Designing a minibinder against the bacterial protein RlpA

The site on RlpA, a probable endolytic peptidoglycan transglycosylase, poses a mixed chemical problem. Aromatic rings and prolines lie along glycine-rich loops, interspersed with charged side chains and exposed backbone. A binder has to cover the nonpolar surfaces while giving partners to the polar groups it takes away from water.

Target sequence: MGYAGAAVGGIGCTPPDPNLQPTGTVESGEASWYGPGFDGGNTANGEVFDTTQLTAAHKTLPFGTIVRVYSSTTARCVFVRINDRGPYVDGRVIDLSRAAADAIGMESVAPVQLEVYAPR

The starting design, a helical minibinder of 91 residues: DEEEREKFLKLLKKLFSKVPKEKRLEFAKQLKKIYEKSEDNPLRFQIDLYNVLADILGDEKLVREEFKNLKKRPPIKDFKSVEEVIEELEK

Predicted structure:
Amino acid sequence: MGYAGAAVGGIGCTPPDPNLQPTGTVESGEASWYGPGFDGGNTANGEVFDTTQLTAAHKTLPFGTIVRVYSSTTARCVFVRINDRGPYVDGRVIDLSRAAADAIGMESVAPVQLEVYAPR
Amino acid sequence: DEEEREKFLKLLKKLFSKVPKEKRLEFAKQLKKIYEKSEDNPLRFQIDLYNVLADILGDEKLVREEFKNLKKRPPIKDFKSVEEVIEELEK
């Protein structure tokens, strides 16, 4: 009996800090990623974009917000820190670093559910 | 930097020439939206443009290879209107 595939990816949906709890705020839509060659630019919060970090862009969430990104395509999750604004492409709700995209098994675009987490 | 802006425009012209004529209105509408929303954020505009082109062309690999050749991110503040950009790209 195994939890191969879906169970393993579903288990990776646990927040990395036990003090983080879901807020009940959810959003669904398409995720994309930054594309190649954008490392070294400044994100909207003033950080240098580093696609190896688990970070993402969101239109309105406060910088520093932790978001669980769930891909229904792969049944995998990743928690990301919001450090940028956008995307402004129709239908997109979040842009992921490459590391975050890889963590949910996303090649380029995927339907996702976002769930906002916050400290107790 | 004028040199990096010219490289960026040349890349845009190359990719735009591959956009089918029937999709150019959709491209212009998306370009206008992302330009307006990212007016002061050249990184965000370039990322959104990459994704719009990948969607419109249906060939992310082609767009990825062209964007890999950019070494710097040119400012986009000098684009005054989407109509002016489209006219330049159609030359």
């Amino acid at each position: 009996m195994g939890y191969a595939g879906a169970a393993v990816g579903g288990i990776g949906c646990t927040p990395p800090d036990p003090n983080l709890q879901p807020t009940g705020t959810v959003e669904s839509g398409e995720a994309s990623w930054y594309g190649p060659g954008f490392d070294g630019g400044n994100t909207a919060n003033g950080e240098v974009f580093d696609t190896t970090q688990l970070t993402a862009a969101h239109k309105t969430l406060p910088f520093g917000t932790i978001v669980r990104v769930y891909s229904s395509t792969t049944a995998r999750c990743v928690f990301v820190r919001i450090n940028d604004r956008g995307p402004y492409v129709d239908g997109r709700v979040i842009d992921l670093s490459r590391a975050a995209a890889d963590a949910i098994g996303m090649e380029s675009v995927a339907p996702v559910q976002l769930e906002v987490y916050a400290p107790r | 930097d004028e040199e990096e802006r010219e490289k960026f425009l040349k890349l845009l012209k190359k990719l735009f020439s591959k956009v089918p004529k029937e999709k150019r209105l959709e491209f212009a509408k998306q370009l206008k939206k992302i330009y307006e929303k990212s007016e002061d954020n050249p990184l965000r505009f370039q990322i959104d443009l990459y994704n719009v082109l990948a969607d419109i062309l249906g060939d992310e690999k082609l767009v990825r290879e062209e964007f890999k050749n950019l070494k710097k991110r040119p400012p986009i503040k000098d684009f005054k209107s989407v109509e002016e950009v489209i006219e330049e790209l159609e030359k």

All structures and binding effects described here are computed, and none has been measured. Each candidate makes substitutions in the binder and is compared with the reference, meaning the best design so far. At the outset, binder helix 3 lies across the site, flanked by helices 2 and 4.

The first candidate, I47M with F67I, scores about level with the starting design. On helix 3, methionine covers target Y34 and F38 as isoleucine does. On helix 4, I67 gives up the phenylalanine's contact with target F38. That loss seems affordable, or is offset by shifts such as a new hydrogen bond from binder K33 to the backbone of target Y88.

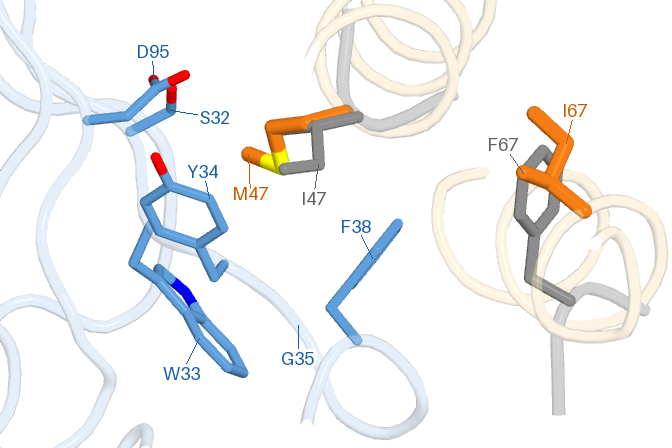
I47M and F67I near target Y34 and F38, with old side chains in gray, new ones in orange and target residues in blue. Dashes in these pictures mark polar contacts in a single prediction; the text follows the consensus of the predictions, so the two can differ.

Pairing I47M with D48M gives a large predicted loss. In the reference, binder D48 on helix 3 hydrogen-bonds to the backbone of target Y88 and rests against target V89. The candidate cannot be placed reliably, but since I47M was tolerated before, suspicion falls on M48, a poor substitute in that hydrogen bond.

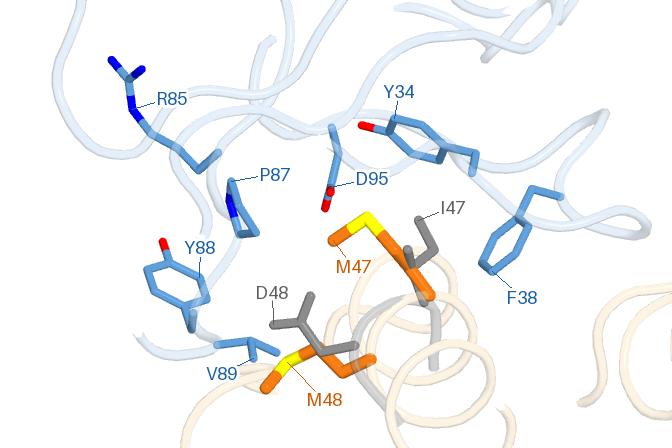
I47M and D48M beside target Y34, F38, Y88 and V89.

With D48S and F67Y, predicted binding is weaker. No dependable structure shows the new contacts. Serine may be too short to reach the backbone of target Y88, though the hydroxyl added to the ring that meets target F38 could also contribute.

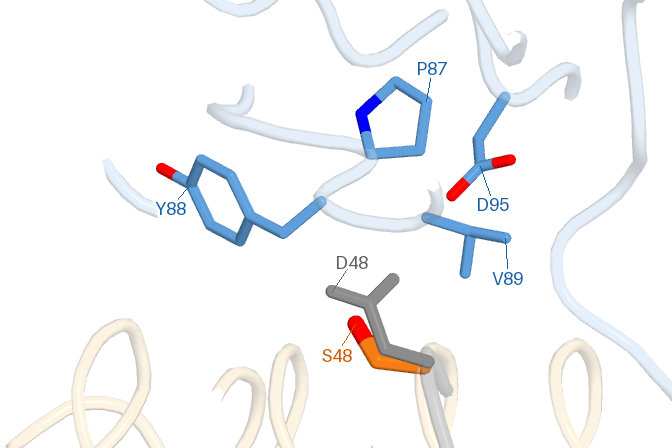
D48S with target P87, Y88, V89 and D95.

K37Q with R73A leaves predicted binding about unchanged. Glutamine on helix 2 lies against target Y88 as lysine does, suggesting that this contact needs no charge. Alanine, in a binder loop, loses the arginine's hydrogen bond to the backbone of target G37 and its contact with target F38, apparently at little cost.

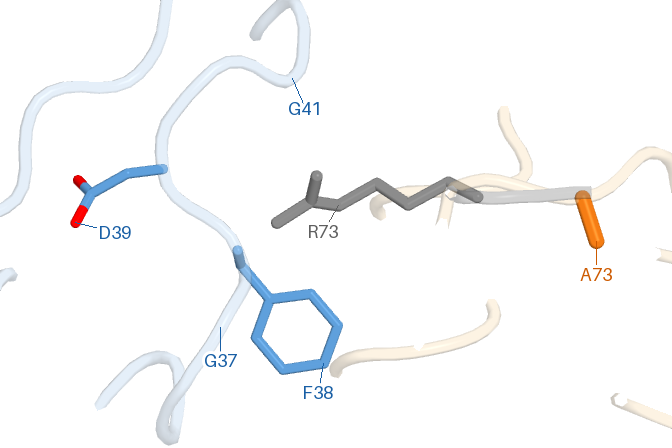
R73A near target G37, F38, D39 and G41.

N51H and N69K together bring a predicted gain. On helix 3, asparagine 51 only grazes the target, whereas histidine rests on target S32 and hydrogen-bonds to the backbone of target W33. The larger polar ring plausibly closes a gap to this strand. Position 69 on helix 4 has no lasting contact either way, so H51 is the likelier cause, although it is not tested alone. Both substitutions enter the reference.

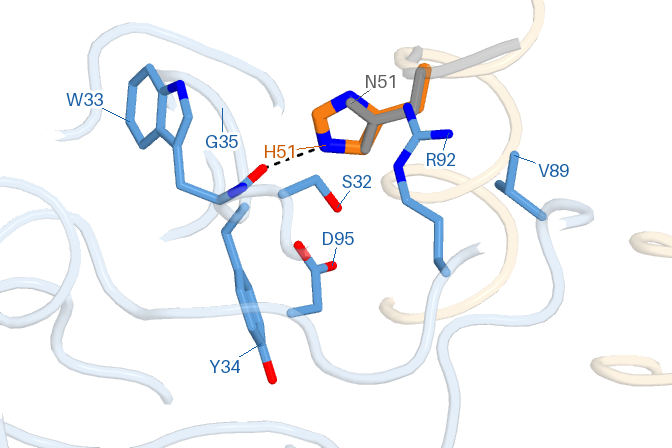
N51H among target S32, W33, R92 and D95.

The candidate with L43D, R44I and R73I scores far below the new reference, and its placement is uncertain. On helix 3, binder R44 normally forms salt bridges with target D84 and D95 and hydrogen-bonds to target Y34 and the R85 backbone. Isoleucine can do none of this. Aspartate also puts a charge where binder L43 covers target F38 and the G41 to T43 stretch, and the loop arginine is gone, so the blame cannot be divided.

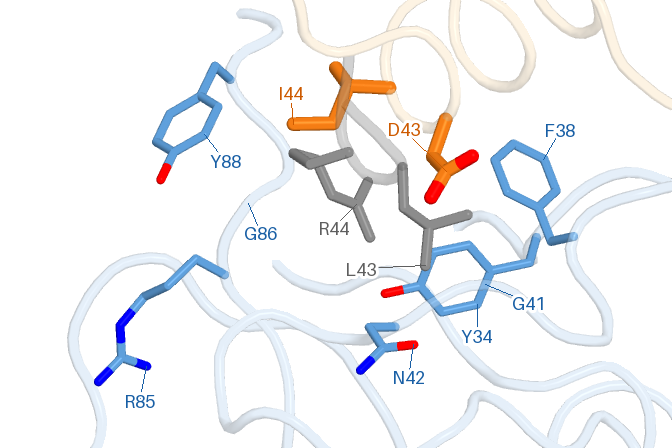
R44I and L43D near target Y34, F38, G41 and R85.

K33L with I47Y is predicted to impair binding severely. Leucine on helix 2 cannot keep the lysine's salt bridge to target D90, and tyrosine brings a bulky, polar-tipped ring to the spot where isoleucine meets target Y34 and F38. Crowding is a reasonable guess, but there is no trustworthy model of the complex to confirm it.

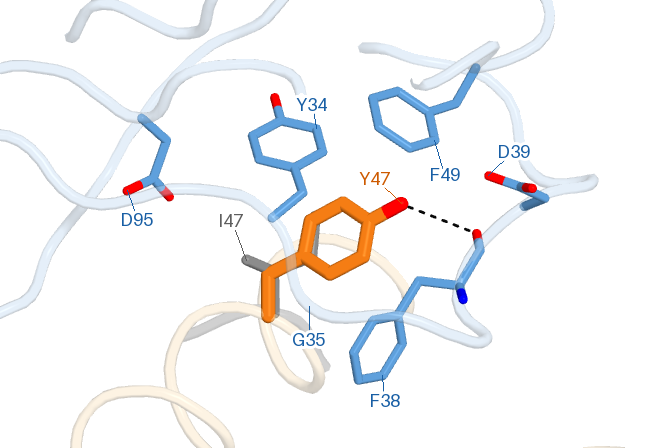
I47Y beside target Y34, F38 and F49.

Predicted binding is far weaker with D48N and R64D. Asparagine keeps the hydrogen bond to the backbone of target Y88 and removes a negative charge close to target D95, though it loses touch with target V89. On helix 4, aspartate still meets target P36, while binder R73 lets go of target G37 and F38. These modest shifts do not explain so large a loss. Either the charge reversal at 64 or a specific need for aspartate at 48 may matter.

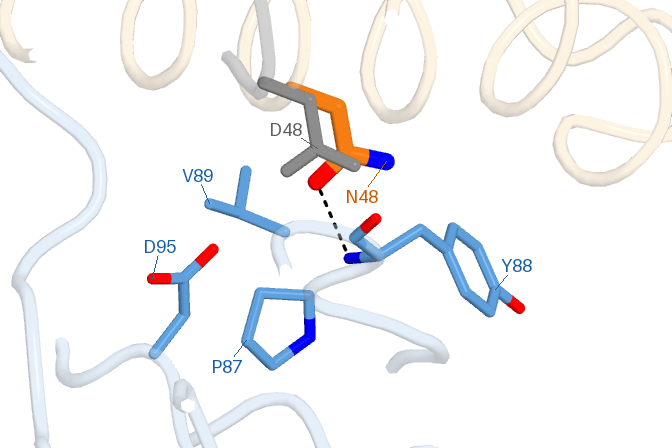
D48N next to target Y88, V89 and D95.

R44H combined with I47E produces a large predicted loss, and no bound arrangement emerges with confidence. Histidine is shorter than arginine and mostly neutral, so it is unlikely to bridge target D84 and D95. Glutamate probably compounds this by bringing a negative charge to the rings of target Y34 and F38.

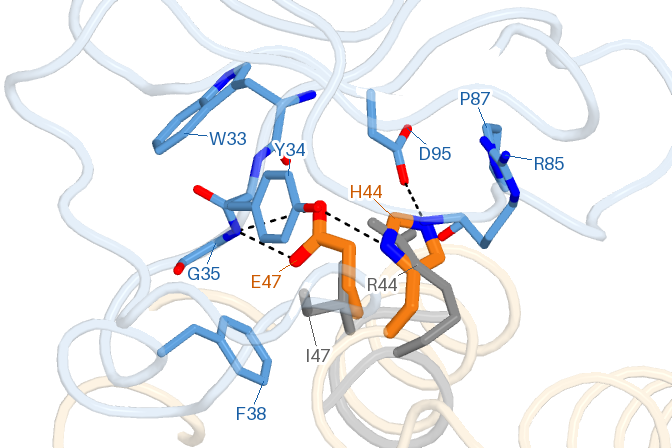
R44H and I47E with target Y34, F38, R85 and D95.

I47F with R64N scores below the reference. Phenylalanine still contacts target Y34 and F38, but asparagine loses the arginine's contact with target P36, and binder R73 parts from target G37 and F38. The larger ring may disturb the fit along this target loop, although its effect is not separated from that of N64.

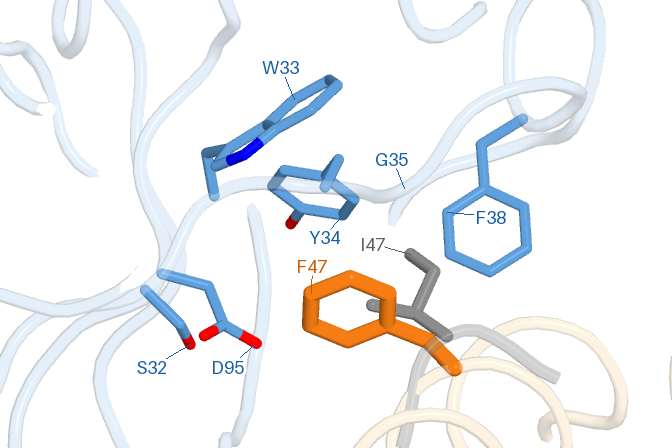
I47F near target Y34, G35 and F38.

For D48Y, V52S and F67Q, the predicted loss is large. The structure is too uncertain to read, but tyrosine replaces the compact group that binds the backbone of target Y88. The other substitutions put polar side chains where binder V52 brushes target V89 and binder F67 meets target F38. Earlier candidates make position 48 the leading suspect.

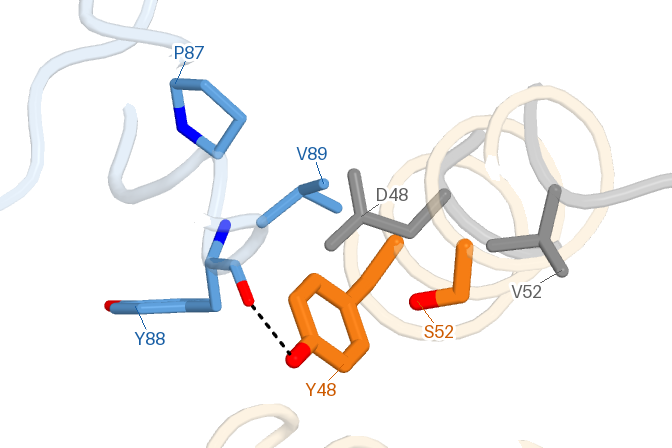
D48Y and V52S beside target P87, Y88 and V89.

K33S and R64L make no appreciable difference to predicted binding. Serine drops the salt bridge to target D90, and leucine only skims target P36. Elsewhere, binder H51 gains hydrogen bonds to target S32 and D95, while binder Y50 leaves target G35 and P36. Both flanking charges look dispensable, which points toward the aromatic rings at 47 as the trouble in the I47Y and I47F candidates.

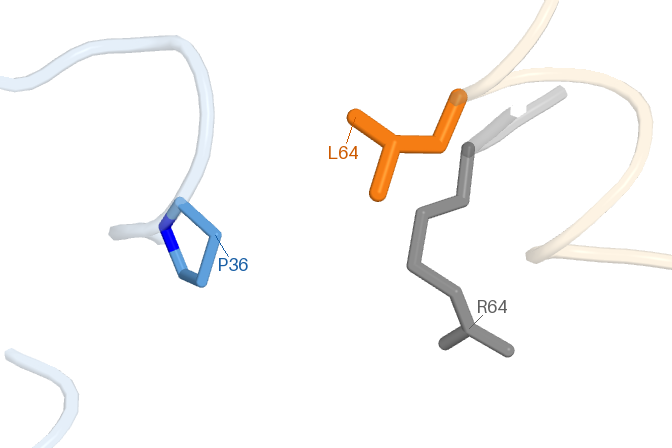
R64L next to target P36.

Y50W with R73Y is predicted to improve binding. On helix 3, tryptophan keeps the contact with target F38 and trades target G35 and P36 for the ring of target Y34. Tyrosine 73 holds no steady contact in place of the arginine's, and binder F67 leaves target F38. Binder H51 exchanges its hydrogen bond to target W33 for bonds to target S32 and D95. Broader aromatic contact could explain the gain, but neither substitution is isolated. Both are carried forward.

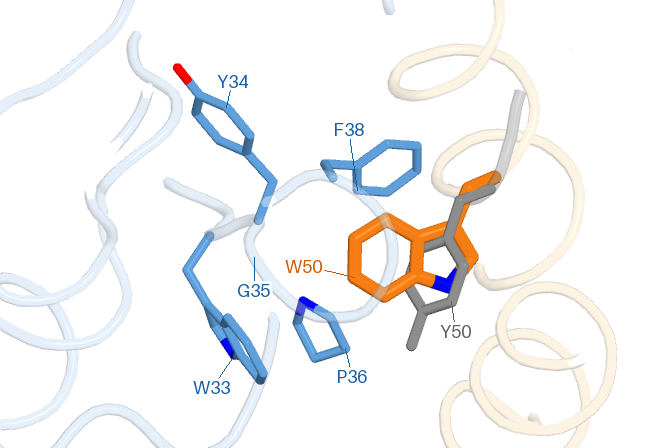
Y50W among target Y34, G35, P36 and F38.

E2K with I47V scores about the same as this reference and is not adopted. Position 2 on helix 1 stays off the target. Valine, one carbon smaller than isoleucine, still reaches target Y34 and F38, and binder L43 picks up target N42, T43 and F49. A small branched side chain appears sufficient at 47.

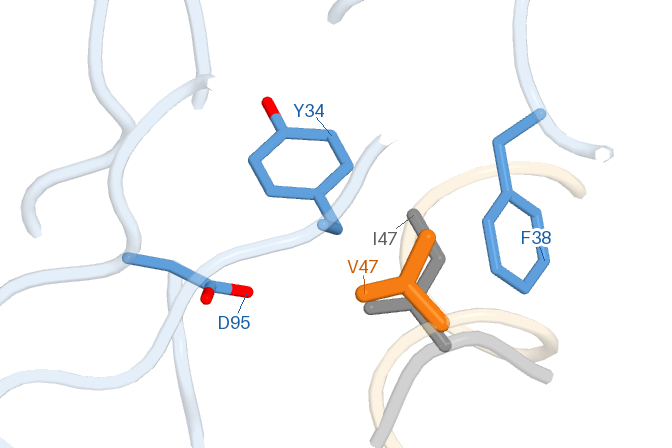
I47V with target Y34, F38 and D95.

With F8L, I47V and W50Y, predicted binding is stronger. Position 8 on helix 1 has no steady target contact before or after, valine retains target Y34 and F38, and the restored tyrosine touches target F38 but not Y34. Around them, binder N41 gains a hydrogen bond to target D84, binder K33 meets target Y88, and binder L43 meets target N42. The substituted residues' own contacts do not explain the gain, which may reflect a subtle reseating of the binder. This candidate becomes the reference, so tryptophan at 50 is evidently not required.

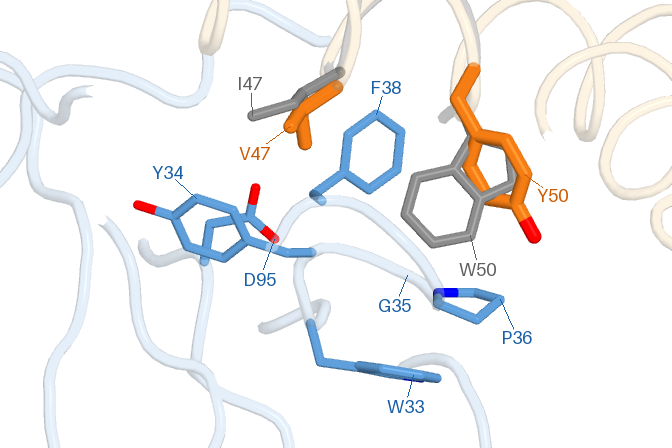
I47V and W50Y near target Y34, P36 and F38.

I34R with D48G falls far below the reference. On helix 2, arginine replaces the isoleucine's nonpolar contact with target Y88 by a hydrogen bond to its backbone. Glycine loses the aspartate's hold on target Y88 and V89 and may also loosen helix 3. The bond from binder N41 to target D84 disappears as well, and the arginine's new bond apparently cannot compensate.

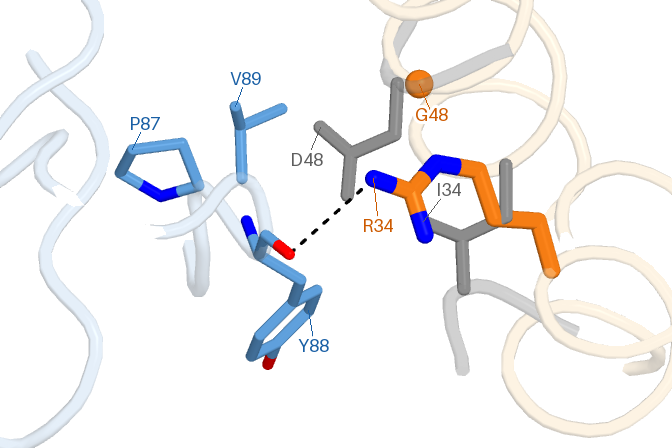
D48G and I34R beside target P87, Y88 and V89.

R44Q and V47L make predicted binding much weaker. Glutamine lies along target R85, G86 and Y88 but has neither the arginine's hydrogen bonds nor its salt bridges to target D84 and D95. Leucine keeps target Y34 and F38 and also touches target D95. The missing charge pairing is the likeliest cause, consistent with the other replacements of R44.

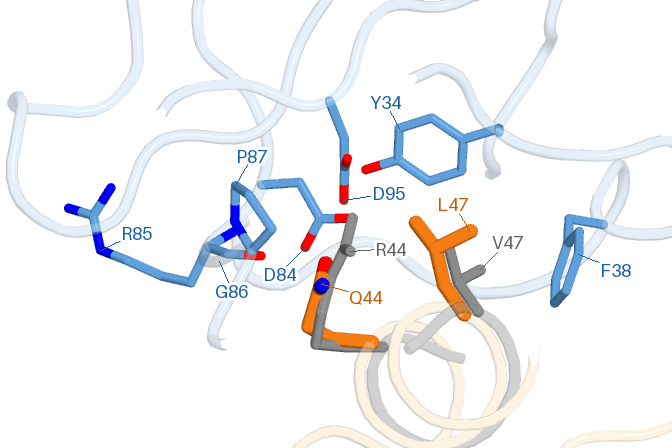
R44Q and V47L among target Y34, F38, D84 and D95.

K37W, R64V and Y73W yield a predicted loss. Binder W37 and V64 preserve the contacts with target Y88 and P36, respectively, though binder K33 leaves target Y88. In the current reference, binder Y73 rests on target F38 and G41 and hydrogen-bonds to the F38 backbone, and tryptophan keeps none of this. That may contribute, but alanine was tolerated at 73 earlier, so the bulk of either tryptophan could matter too.

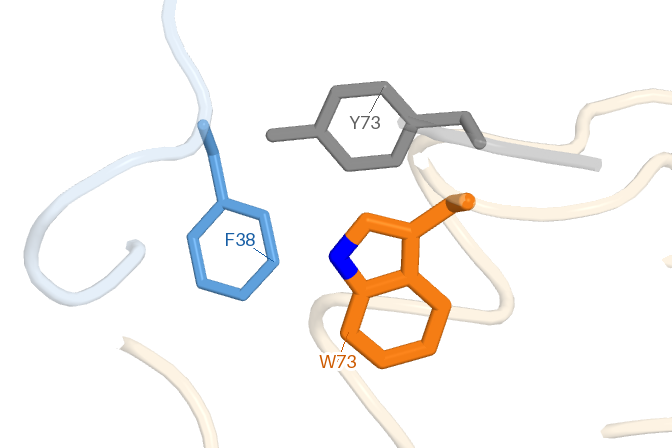
Y73W near target F38, with the old binder laid onto the new pose.

The best design overall is the reference established by F8L, I47V and W50Y. It differs from the start by F8L, I47V, N51H, N69K and R73Y, its predicted binding is far stronger, and its interface is modelled with confidence.

Final sequence: DEEEREKLLKLLKKLFSKVPKEKRLEFAKQLKKIYEKSEDNPLRFQVDLYHVLADILGDEKLVREEFKKLKKYPPIKDFKSVEEVIEELEK

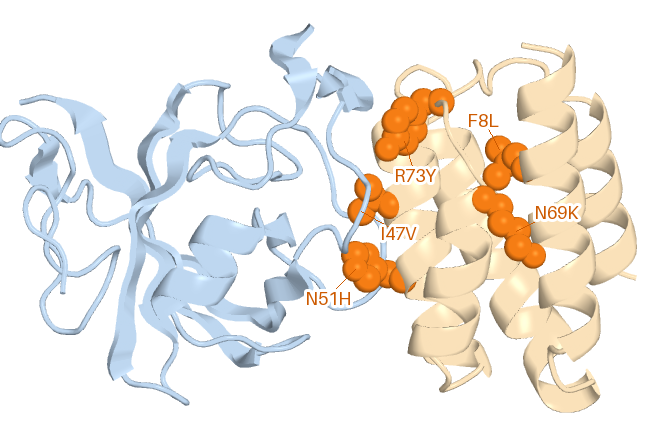
The whole final complex, with the target in pale blue, the binder in pale orange and side chains that differ from the start as orange spheres.

The predictions favor a binder that grips this target through helix 3, with arginine at 44 to pair with target D84 and D95 and aspartate at 48 to bind the backbone of target Y88. Every candidate that replaces either scores below its reference, although always alongside other substitutions. The nearness of binder D48 to target D95 is therefore a poor reason to remove it.

Over target Y34 and F38, the predictions favor a modest aliphatic side chain at 47, with valine in the best design and isoleucine or methionine tolerated. Leucine at 43 and tyrosine or tryptophan at 50 extend that cover, and histidine at 51 offers hydrogen bonds to the target strand at S32 and W33. Tyrosine suits the loop at 73, while the original positive charges at 33, 37, 64 and 73 each appear optional. The changes to avoid are those that accompany predicted losses, chiefly replacing R44 or D48, putting an aromatic ring at 47, and introducing an acid at 43, 47 or 64.